The target was a helix-turn-helix transcriptional regulator from Sphingomonadaceae, possibly a single domain of the full protein.

Target sequence: MAGRARQLIARNVRALREARRMTQEDLAGEAEVDRSYISEIENAHFSVSADLVEKLADVFGVEIYEMFHPDTAENAKHASLG

The binder was a nanobody, numbered here sequentially along its chain rather than by an antibody scheme.

Starting nanobody: EVQLVESGGGLVQAGESLRLSCAASGSIGIIEMMGWYRQPPGKQREGVAAIFKLGLIMYAESVKGRFAISKANAKNTVYLQMNSLRPEDTAVYYCKVTIDRRDYWGQGTQVTVSS

Predicted starting complex, target first:
């Protein structure tokens, strides 16, 4: 219900991370946050600041708008299929 | 194995305060985070506040400025000070502690705020 943006971010972060074969620890290290912070984001427990979304986009090498895009998770999964 | 002891819930009137506490005991490894979550009647569980090992603190937007999370590392205890309570804060509040990549949940404590 509330938190559609939160849910999109959660799915997109997980999908982008997995497509790059990164563990949550790998992503946390690149973003300079705790692994459990990444876990909370991926489970959609909390909203994420715009600055952090930008940081994650930089880590993944994608545009900021892609972090909010409804197709990003599915596109990332297709790109990772071998 | 890890045990969580929650306390501090109850029935209060709008505008009043409550303080929740949650102490972790047992086979305590490295605590990665401690946090509070709530499930309002008929709704999904949501994050309220969390404090992480590296010092980052997160709050739900709806509680910023009213709630304060803190911890006592020597006691493996997390607190939630809830000020200016509103009827919409009514929920079962759960403590969660993440230790060595595993999540442990408290049994939950009811907080009811009447108008």
């Amino acid at each position: 219900m509330a938190g559609r943006a939160r849910q999109l971010i959660a799915r997109n972060v997980r999908a982008l991370r997995e497509a790059r074969r990164m563990t949550q620890e790998d992503l946390a290290g690149e973003a300079e946050v705790d692994r459990s912070y990444i876990s909370e984001i991926e489970n959609a427990h909390f909203s994420v600041s715009a600055d952090l979304v930008e940081k994650l986009a930089d880590v993944f090498g994608v545009e900021i708008y892609e972090m909010f895009h409804p197709d990003t998770a599915e596109n990332a999964k297709h790109a990772s299929l071998g | 194995e890890v045990q969580l002891v929650e306390s501090g819930g109850g029935l209060v009137q709008a505008g009043e305060s409550l303080r929740l506490s949650c102490a972790a005991s047992g086979s305590i490894g490295i605590i990665e985070m401690m946090g509070w979550y709530r499930q309002p009647p008929g709704k999904q569980r949501e994050g309220v506040a969390a404090i992480f090992k590296l010092g980052l603190i997160m709050y739900a937007e709806s509680v910023k400025g009213r709630f304060a999370i803190s911890k006592a590392n020597a006691k493996n205890t997390v607190y939630l000070q809830m000020n200016s309570l509103r009827p919409e804060d009514t929920a079962v509040y759960y403590c969660k502690v993440t230790i060595d990549r595993r999540d442990y949940w408290g049994q939950g404590t009811q907080v009811t705020v009447s108008s």

The site on the target combined helical residues E25, R35, S36, Y37 and E40 with loop residues M1, D34, H45 and F46. Every structure and every effect on binding described here was computed, not measured. Each candidate carried one swap and was compared with the parent sequence, the best design up to that point.

## L54V

The binder's L54, in CDR2, lay against target V33 and D34 and made a backbone hydrogen bond to D34. L54V was predicted to impair binding severely. The candidate could not be placed reliably on the target, so there were no contacts to interpret; valine's branch next to the backbone may have suited this loop poorly.

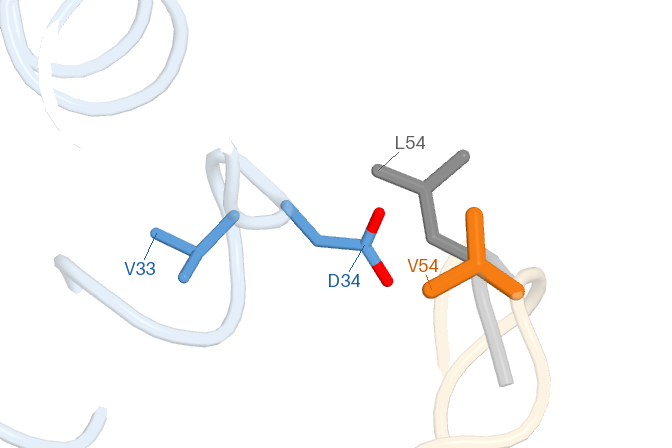
L54V near target V33 and D34, with the old side chain gray, the new one orange and target residues blue. In every panel, a dashed line is a polar contact in that particular model; a bond that most other predictions lack is treated as absent in the text.

## L54N

L54N put a polar amide in place of the same leucine beside target V33 and D34. Predicted affinity fell. Asparagine still touched D34, but the backbone hydrogen bond and the V33 contact were gone, and binder F52 lost its own contact with D34. A weaker hold on that aspartate was the likely cost.

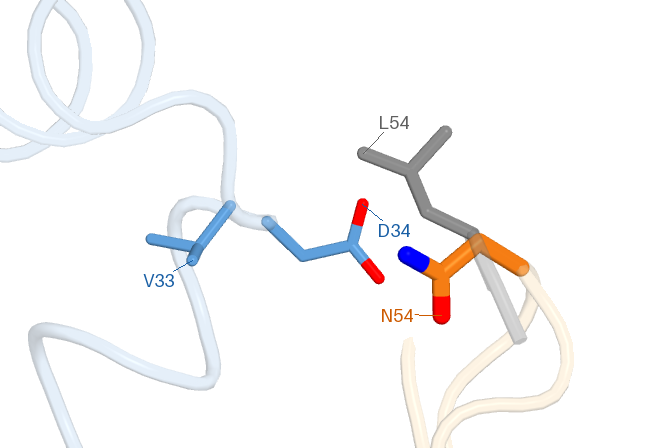
L54N beside target V33 and D34.

## E32M

In CDR1, binder E32 formed a salt bridge with target R35. With E32M, the nanobody was predicted to bind far worse. No dependable pose emerged, but methionine cannot pair with arginine's charge, which suggested that the bridge was an important anchor.

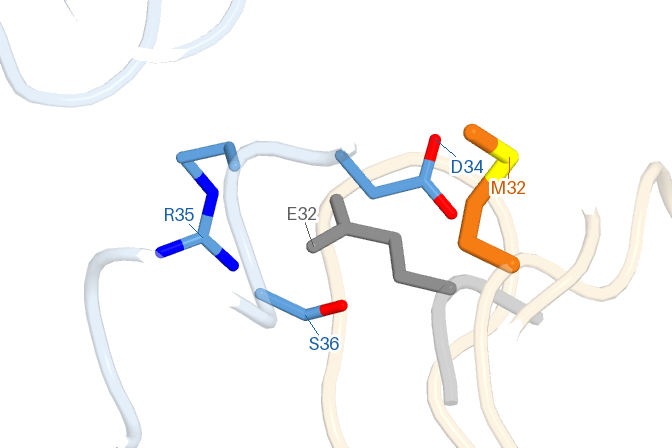
E32M with target D34, R35 and S36.

## F52S

The ring of binder F52, in CDR2, rested against target D34, S36, Y37 and E40. F52S lowered predicted affinity. Serine touched and hydrogen-bonded to D34 but reached none of the other three, and one polar bond apparently could not replace that broad surface.

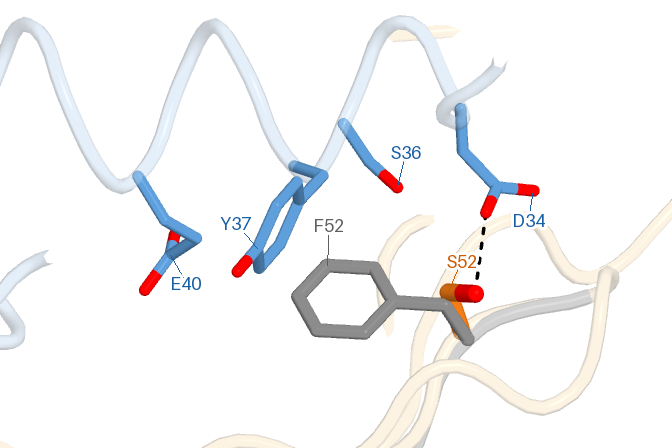
F52S among target D34, S36, Y37 and E40.

## R101D

Binder R101, in CDR3, made a salt bridge with target E25 while sitting near the like-charged R35. The charge reversal R101D was predicted to impair binding. Aspartate bridged to R35 instead and now faced repulsion from E25. Of the two pairings, the one with E25 seemed more valuable, perhaps because binder E32 already served R35.

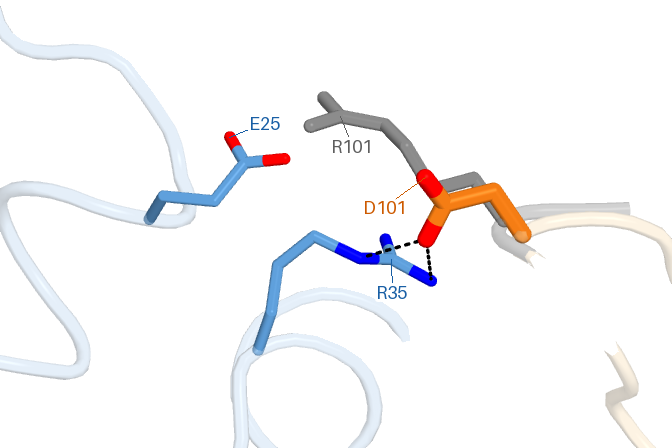
R101D with target E25 and R35.

## K96R

Another CDR3 residue, K96, was salt-bridged to target E40. The K96R candidate was predicted to bind worse. Arginine kept the bridge, but binder M33 lost its contacts with target S36 and E40, so the bulkier charged group may have crowded its neighbor.

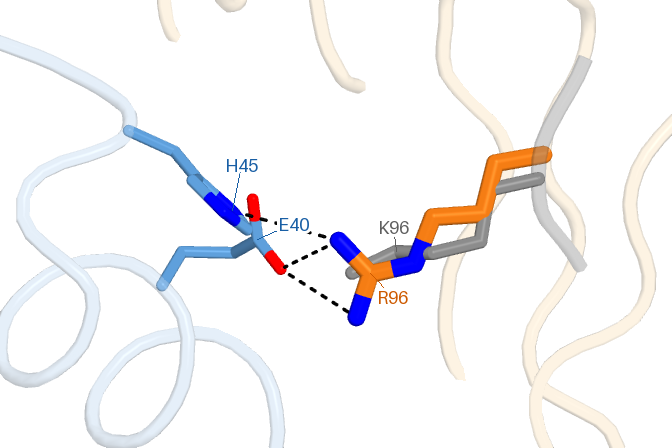
K96R near target E40 and H45.

## M33L

Binder M33, in CDR1, leaned on target S36 and E40. M33L was predicted to improve binding, and the candidate became the parent sequence. Leucine touched the same two residues, so the contacts alone did not explain the gain; a less flexible side chain of similar bulk may have settled more readily against the helix.

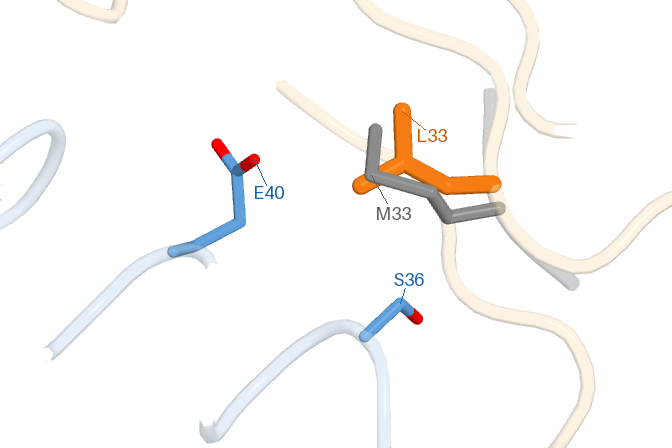
M33L against target S36 and E40.

## L33N

L33N replaced that leucine, which lay against target S36 and E40, with a polar residue of similar shape. Predicted affinity fell sharply. Asparagine hydrogen-bonded to S36 but gave up the packing. Although binder R101 gained contact with target E25, two backbone hydrogen bonds disappeared, from binder E32 to target S36 and from binder K53 to target D34. Nonpolar packing here probably helped seat both loops.

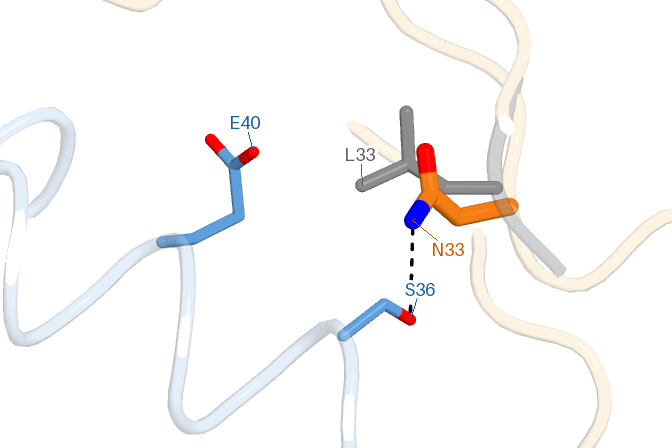
L33N with target S36 and E40.

## A50R

The small A50 of CDR2 sat against target F46. A50R was predicted to impair binding heavily. The complex had no trustworthy arrangement, and most plausibly a long, charged side chain found no room where a methyl group had met the ring.

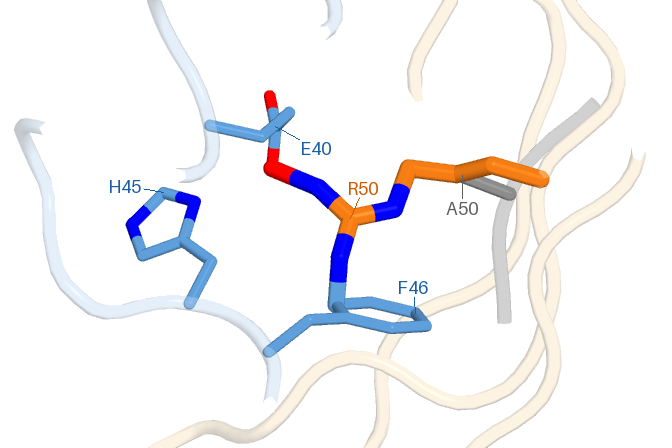
A50R near target E40, H45 and F46.

## M58L

Binder M58, also in CDR2, contacted the aromatic target residues Y37 and F46. Predicted affinity rose with M58L, and this swap joined L33 in the parent sequence. Leucine kept both contacts, and its compact, branched shape may have fitted the two rings more snugly.

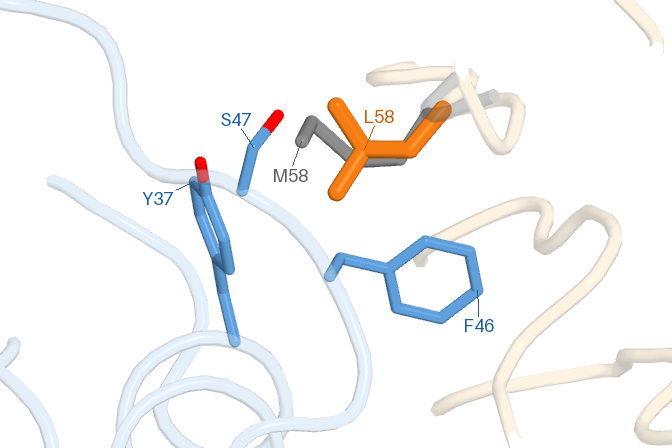
M58L with target Y37, F46 and S47.

## L58G

L58G removed the side chain that lay against target Y37 and F46. This candidate was predicted to bind much worse. Glycine only grazed F46, and the interface shifted: binder F52 reached target F46, binder L54 reached target V33, and binder Y59 made a backbone hydrogen bond with target S47. Meanwhile, the backbone bond between binder G47 and target H45 broke. The new contacts apparently did not make up for the lost bond and hydrophobic bulk.

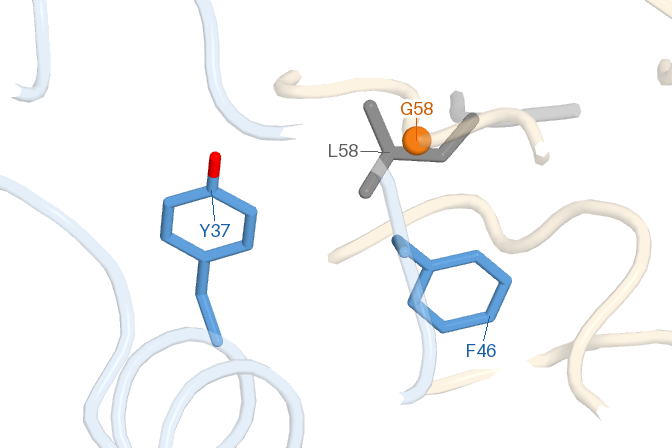
L58G beside target Y37 and F46.

## R101K

In this parent sequence, binder R101 touched target E25 and R35 and bridged to E25. R101K left predicted affinity essentially unchanged, and arginine was retained. Lysine preserved both contacts and the bridge, while easing the close approach to R35's charge. Positive charge seemed to matter more than which residue supplied it.

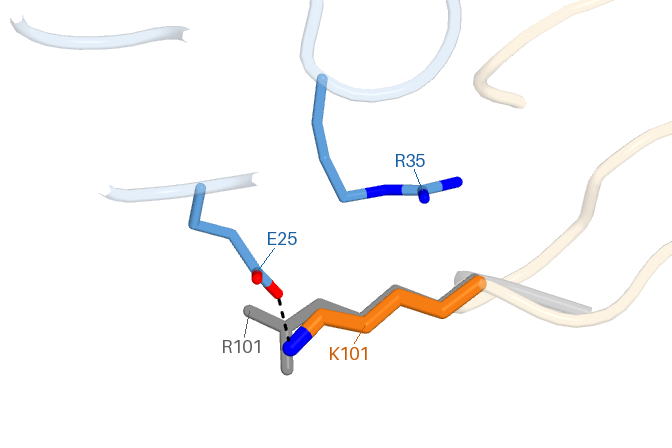
R101K with target E25 and R35.

## F52T

F52T placed a small, branched alcohol where the binder's ring covered target D34, S36, Y37 and E40. The result was a drop in predicted affinity. Like serine, threonine touched and hydrogen-bonded to D34 alone, and binder K53 also lost its backbone bond to that residue. The extra methyl group appeared to be no substitute for a ring.

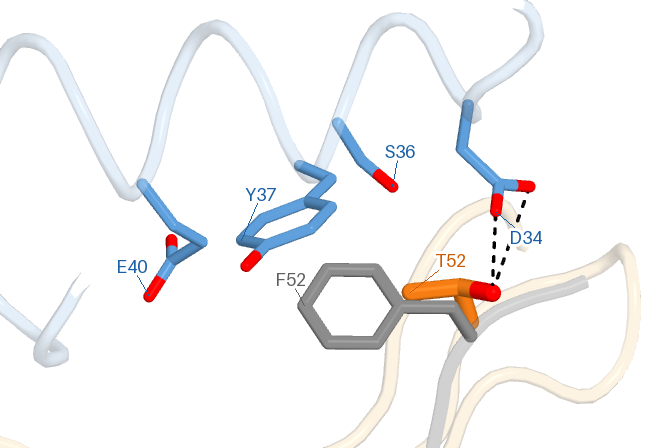
F52T among target D34, S36, Y37 and E40.

## L58H

L58H set a polar ring in place of the leucine touching target Y37 and F46. It was predicted to impair binding. Histidine kept both contacts, added one with target S47, and hydrogen-bonded to target Y37 and the S47 backbone. Those additions may not have repaid the cost of stripping water from a polar group at an aromatic patch.

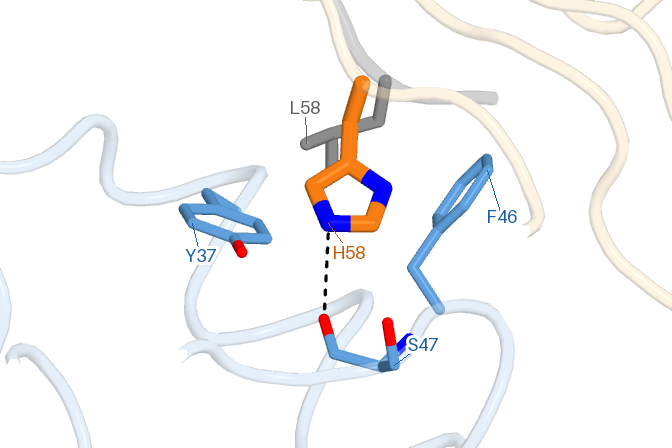
L58H with target Y37, F46 and S47.

## L54S

Binder L54 now touched target D34 and still made its backbone hydrogen bond there. The L54S candidate was predicted to bind better and became the parent sequence. Serine kept the backbone bond and added a side-chain hydrogen bond to D34. A small hydroxyl could probably engage the carboxylate without disturbing the loop, as asparagine and valine may have done in an earlier parent sequence.

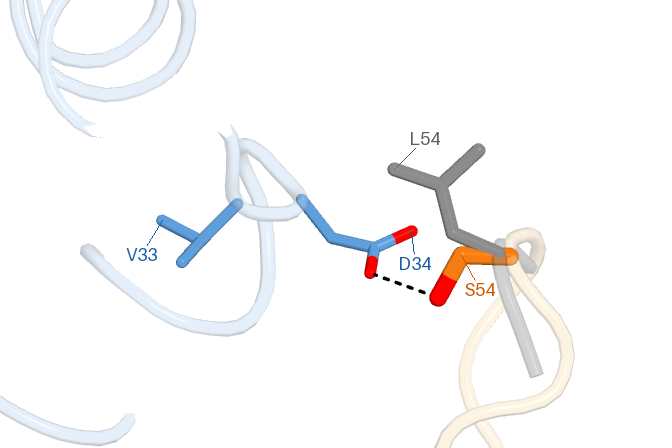
L54S beside target V33 and D34.

## F52G

F52G stripped away the binder side chain spanning target D34, S36, Y37 and E40. Predicted affinity fell steeply. Glycine made only glancing contact with D34 and S36. It offered neither the ring's surface nor the hydrogen bond of serine or threonine, which could explain the larger loss.

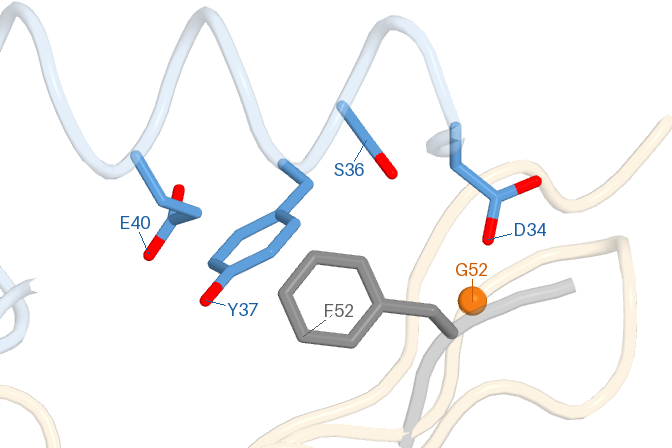
F52G among target D34, S36, Y37 and E40.

## L33V

L33V shortened the CDR1 leucine resting on target S36 and E40. The nanobody was predicted to bind far worse. Valine touched S36 but not E40, and binder E32 lost its backbone hydrogen bond to S36. Being nonpolar was apparently not enough without the reach of leucine or methionine.

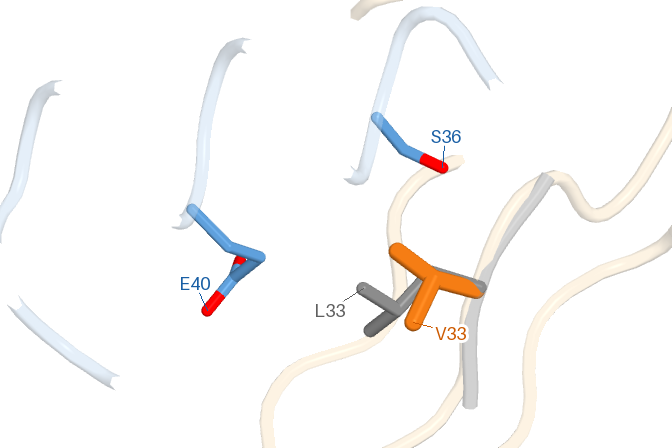
L33V with target S36 and E40.

## Y59R

Binder Y59, in CDR2, only brushed target F46. Y59R was predicted to impair binding. Arginine's contact with F46 was just as marginal, so the interface offered no explanation for the loss.

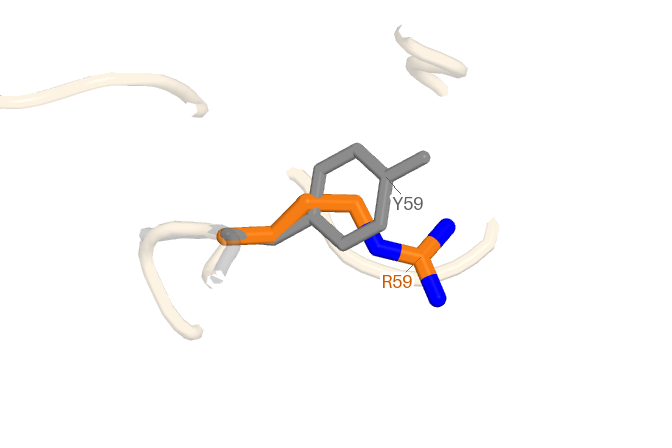
Y59R, with no target residue close enough to be drawn.

## The final design

The best design carried M33L, M58L and L54S. It was predicted to bind far better than the starting nanobody, with a confidently modelled interface.

Final nanobody: EVQLVESGGGLVQAGESLRLSCAASGSIGIIELMGWYRQPPGKQREGVAAIFKSGLILYAESVKGRFAISKANAKNTVYLQMNSLRPEDTAVYYCKVTIDRRDYWGQGTQVTVSS

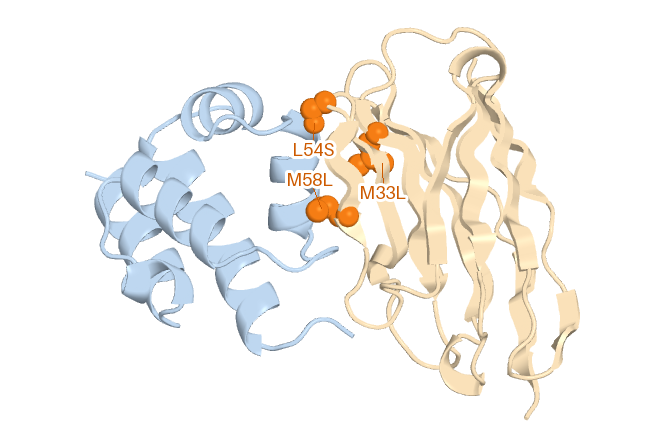
The whole final complex, with the target pale blue, the binder pale orange and the side chains that differ from the start as orange spheres.

## What the target wants from a binder

The predictions favored a nonpolar core. The binder's aromatic F52 spanned target D34, S36, Y37 and E40, while leucine did best at binder position 33, against target S36 and E40, and at position 58, against target Y37 and F46. A small residue at binder position 50 met F46 as well.

Around that core, they favored matched polar partners: an acid at binder position 32 for target R35, serine at 54 for D34, lysine at 96 for E40, and either arginine or lysine at 101 for E25. The binder's framework Y37 contacted target E40, H45 and F46, its G47 backbone bonded to H45, and its L56 lay on target Y37, though none of these three was varied.

The predictions disfavored shrinking binder positions 33, 52 or 58, or trading their nonpolar packing for hydrogen bonds. They also argued against removing the charge at 32, reversing it at 101, placing valine or asparagine at 54, and introducing arginine at 50, 59 or 96.